# Shaping a minibinder against an Aliivibrio LamG-like domain

The surface this binder covers is a patch of strands and loops carrying tyrosines, leucines and both kinds of charge. It belongs to a LamG-like jellyroll fold domain-containing protein from Aliivibrio, and the 73-residue binder meets it mainly with an N-terminal loop and two helices.

Target sequence: MDVSDNDGYAISGIAPEGSEFSMMYWVKTDAITLQLSGSSDSSTYGRSYLGVSRYGREYMHYGGGYSKSSSEPKPIKVGEWSHLGMTHNAEGSQVYINGELMFSRNYDNKYKRSGLALWIGALNKQYLATDLFSGQITDVQVWNRGLTQKEVRQYMAEMPNGTELDLQAAYDFNRWRGDWVYNKVSGQYDLKLVNGAYLKKR

Starting binder: HEYIEYDLNYDDNLPETKAYYAQVKAYNDQLAELRKRKGDPAARAQMKAIRKARRTLEDDFARDYNRKYKGYR

Nothing here is measured: the structures are modelled, and each effect on binding is a computed judgment of the modelled interface.

## The N-terminus and helix 2

The first design has glutamate in place of Tyr3, a binder loop residue resting against target Tyr55. Predicted binding is improved, making this the current lead. Glu3 stays against Tyr55 and hydrogen-bonds to it, while its backbone bonds to target Ser70. These polar links may outweigh the few contacts lost elsewhere.

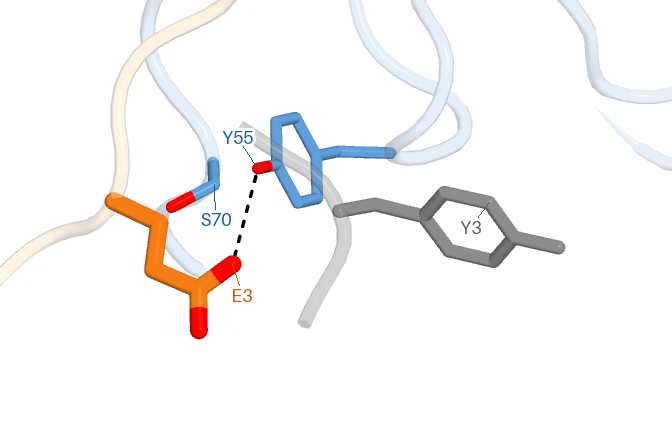
Glutamate in place of Tyr3 beside Tyr55 and Ser70, with the old side chain gray, the new one orange and target residues blue. The close-ups each come from a single predicted structure, whose polar contacts are dashed; some don't hold up in repeat predictions, and the text doesn't count them.

Next comes phenylalanine in place of Arg51, which reaches from helix 2 to target Asp5 and Asn6, hydrogen-bonding to the Asp5 backbone. Predicted binding is unchanged, so Arg51 stays. The ring lies against both residues and target Asp7, perhaps compensating for the missing bond.

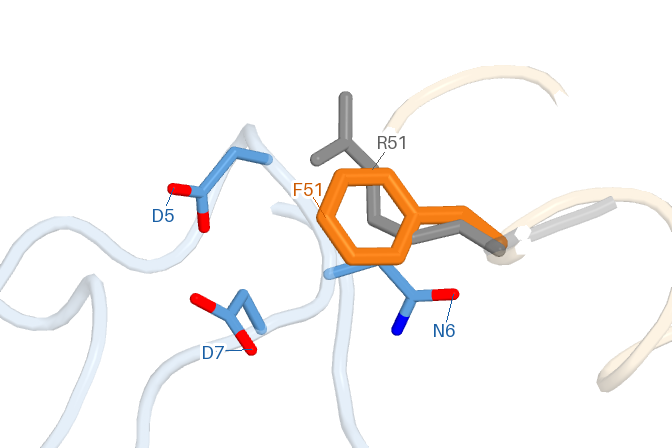
Phenylalanine in place of Arg51, with target Asp5, Asn6 and Asp7.

Farther along helix 2, arginine goes in place of Ala62, which has no steady target contact. The calculation favors it, and it joins the current lead. Arg62 leans on target Leu34 and forms a salt bridge with target Asp131. Its long stem and charged tip appear to suit these neighboring greasy and acidic groups.

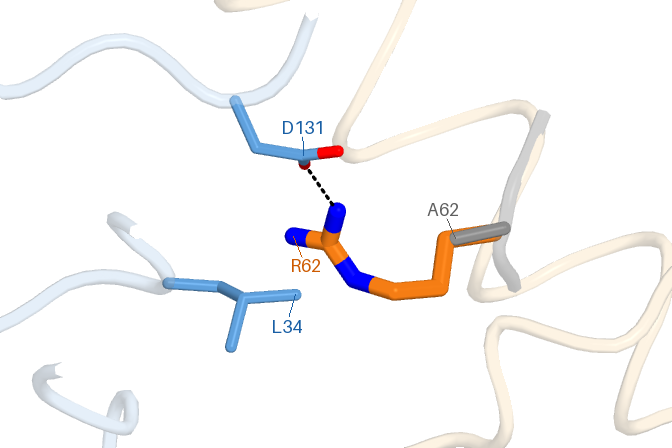
Arginine in place of Ala62, with target Leu34 and Asp131.

## The loop over the target's tyrosines

This design has aspartate in place of Glu5. The binder's glutamate nestles among target Arg54, Tyr55 and Tyr59, makes a salt bridge and a hydrogen bond with that arginine, and pairs backbones with target Lys68. The prediction comes out level, and Glu5 remains. Aspartate loses the bond to the arginine's backbone but keeps the salt bridge, suggesting that charge matters more than length.

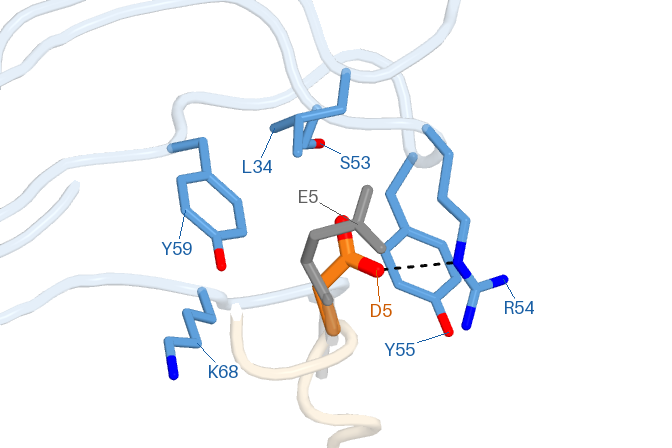
Aspartate in place of Glu5, with target Arg54, Tyr55, Tyr59 and Lys68.

Tryptophan in place of Glu5 puts a bulky ring at the same salt-bridging position. Predicted affinity decreases. The ring sits against target Tyr66 and Lys68, and the links to target Arg54 vanish, which probably explains the loss.

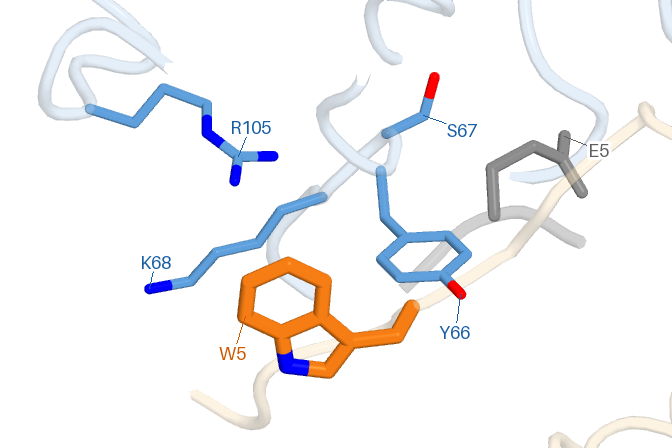
Tryptophan in place of Glu5, with target Tyr66 and Lys68.

Then there is valine in place of Leu8, whose side chain touches target Leu34, Tyr49 and Tyr59. The calculation shows no preference, so leucine stays. Valine keeps those partners and adds target Leu36, so this hydrophobic patch seems to accept either shape.

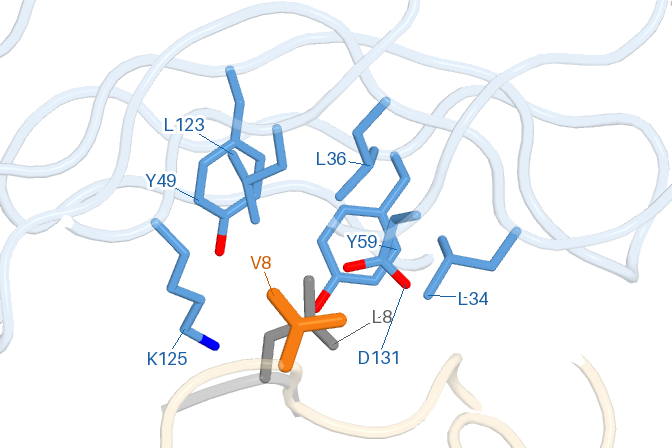
Valine in place of Leu8, with target Leu34, Leu36, Tyr49 and Tyr59.

## The helical face

On helix 1, the replacement is isoleucine in place of Val24, which rests on target Leu128. Predicted affinity holds steady, and the current lead stands. Isoleucine meets the same leucine, and its extra carbon apparently adds little.

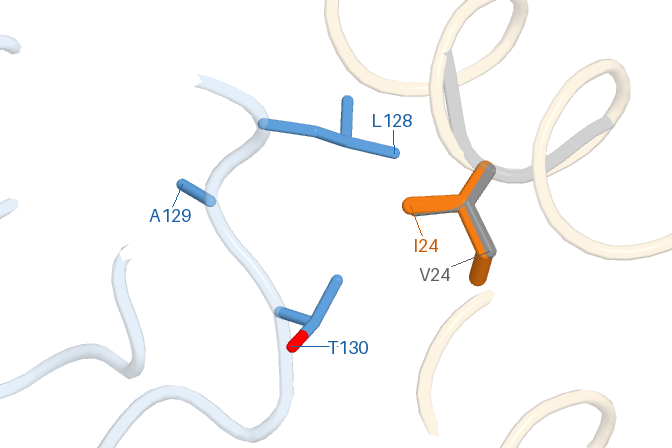
Isoleucine in place of Val24, with target Leu128, Ala129 and Thr130.

Helix 2 gets phenylalanine in place of Arg55, which touches target Thr33 and hydrogen-bonds to target Asn6 and the backbones of Leu34 and Leu132. There is no predicted gain or loss, and Arg55 is retained. The ring keeps only the Thr33 contact, so those hydrogen bonds may contribute less than their appearance suggests.

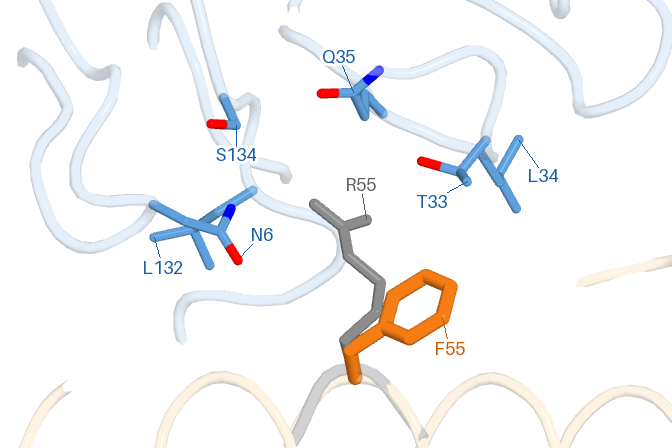
Phenylalanine in place of Arg55, with target Asn6, Thr33, Leu34 and Leu132.

Leucine in place of Arg62 swaps out the side chain spanning target Leu34 and Asp131. This design comes out behind in the prediction. Leucine only grazes target Leu34 and Arg54 and cannot form the salt bridge. Like the original alanine, it probably lacks the necessary reach and charge.

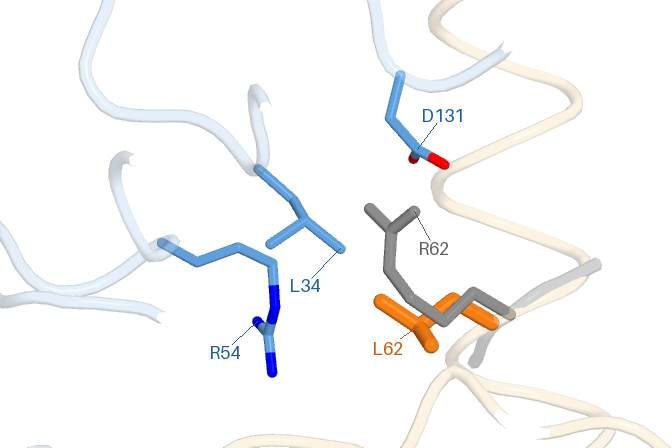
Leucine in place of Arg62, with target Leu34, Arg54 and Asp131.

## Along the N-terminal loop

Here the design has arginine in place of Tyr10, a binder residue that just brushes target Ser42. The result is a predicted loss. Arg10 lies against target Arg47, while binder Glu5 loses some contact with target Arg54 and Tyr55. Crowding two positive charges together may unsettle the loop.

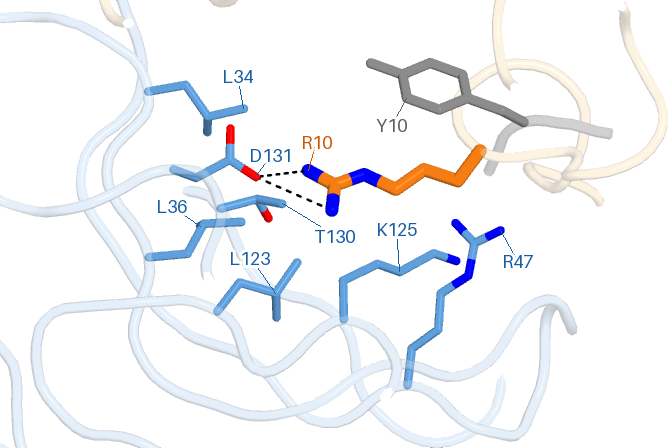
Arginine in place of Tyr10, with target Arg47 and Lys125 among its neighbors.

Methionine in place of Glu5 offers a flexible, neutral substitute for the acid paired with target Arg54. It is disfavored by the calculation. Methionine still touches target Tyr55, Tyr59 and Lys68 but loses the arginine, so filling the space seems insufficient.

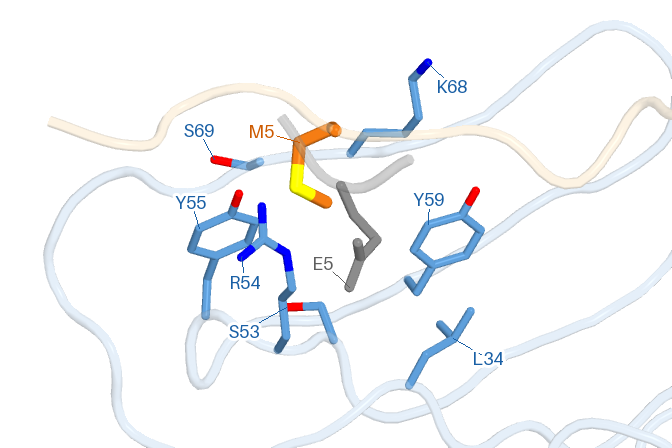
Methionine in place of Glu5, with target Arg54, Tyr55, Tyr59 and Lys68.

One position earlier comes aspartate in place of Ile4, which lies against target Lys68. Predicted affinity increases, and this becomes the current lead. Asp4 keeps that contact and hydrogen-bonds to the backbone of target Ser70. Binder Glu2 also gains a bond to Ser70 and a salt bridge with target Lys74, so the replacement plausibly helps seat the whole terminus.

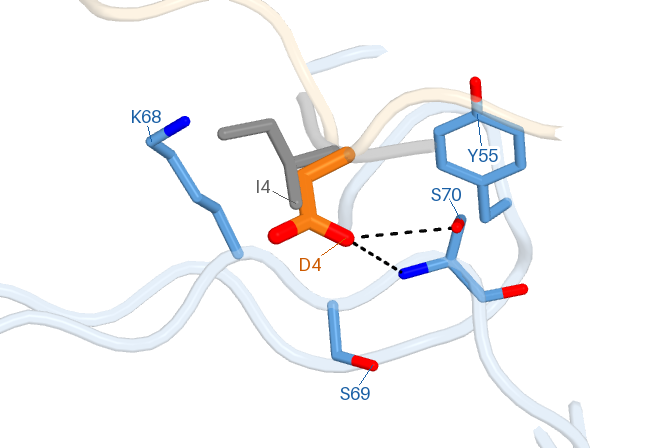
Aspartate in place of Ile4, with target Lys68, Ser69 and Ser70.

With Asp4 present, aspartate in place of Glu5 returns. The glutamate now also touches target Ser53 and still pairs with target Arg54. Predicted binding is essentially the same, and Glu5 stays. Binder Glu2 loses its new links, but the salt bridge at position 5 survives, again pointing to charge.

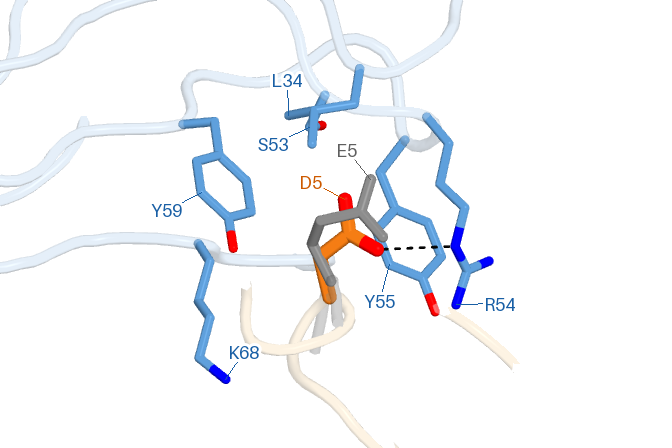
Aspartate in place of Glu5, with target Ser53, Arg54, Tyr55 and Lys68.

Valine in place of Leu8 is also repeated on this background, where leucine still covers target Leu34, Tyr49 and Tyr59. The two tie in the prediction, and leucine is kept. Valine again adds target Leu36, consistent with a tolerant hydrophobic site.

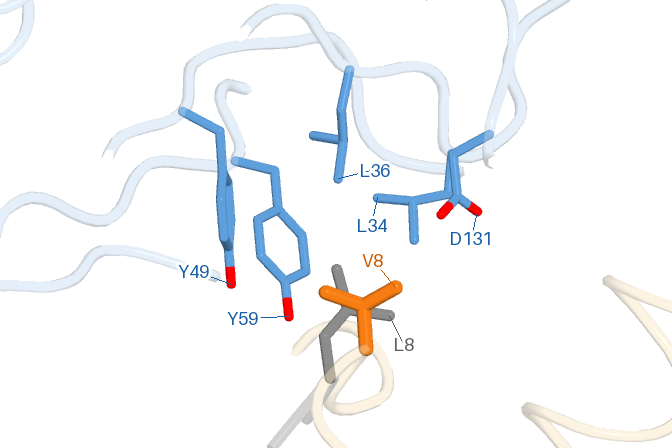
Valine in place of Leu8, with target Leu34, Leu36, Tyr49 and Tyr59.

Leucine in place of Glu5 sets a branched hydrocarbon where the acid meets target Arg54 and the tyrosines. Predicted binding is reduced. Leucine keeps only a backbone hydrogen bond to target Lys68. Binder Glu3 takes up a salt bridge with target Arg54, but apparently cannot stand in for an acid at position 5.

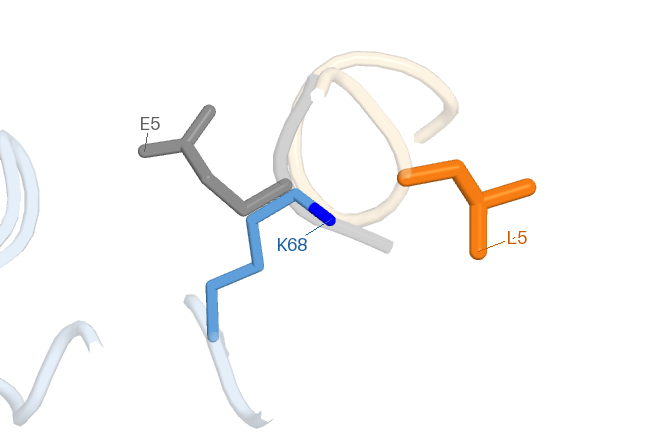
Leucine in place of Glu5, with target Lys68.

## The whole interface

The best design overall carries Glu3, Asp4 and Arg62. It shows a large predicted gain over the start, and its interface is modelled with confidence.

Final binder: HEEDEYDLNYDDNLPETKAYYAQVKAYNDQLAELRKRKGDPAARAQMKAIRKARRTLEDDFRRDYNRKYKGYR

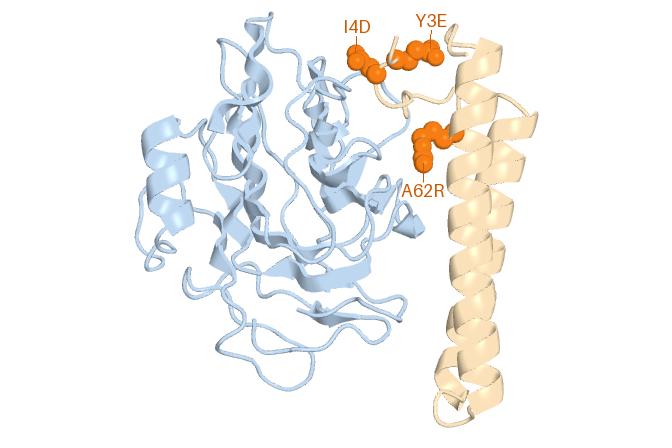
The final complex, with the target pale blue, the binder pale orange and the side chains that differ from the start as orange spheres.

The predictions favor an acidic binder N-terminus along target Tyr55, Lys68 and Ser70, with glutamate at position 3 and aspartate at 4. Position 5 needs an acid facing target Arg54, and either length serves. Position 62 does best with arginine, reaching across target Leu34 to Asp131.

Aliphatic side chains fit binder position 8, over target Leu34, Tyr49 and Tyr59, and position 24, on target Leu128, with some freedom of size. Binder positions 51 and 55 tolerate phenylalanine without a predicted benefit. The calculations advise against hydrophobic replacements at 5, alanine or leucine at 62, and arginine at 10 beside target Arg47.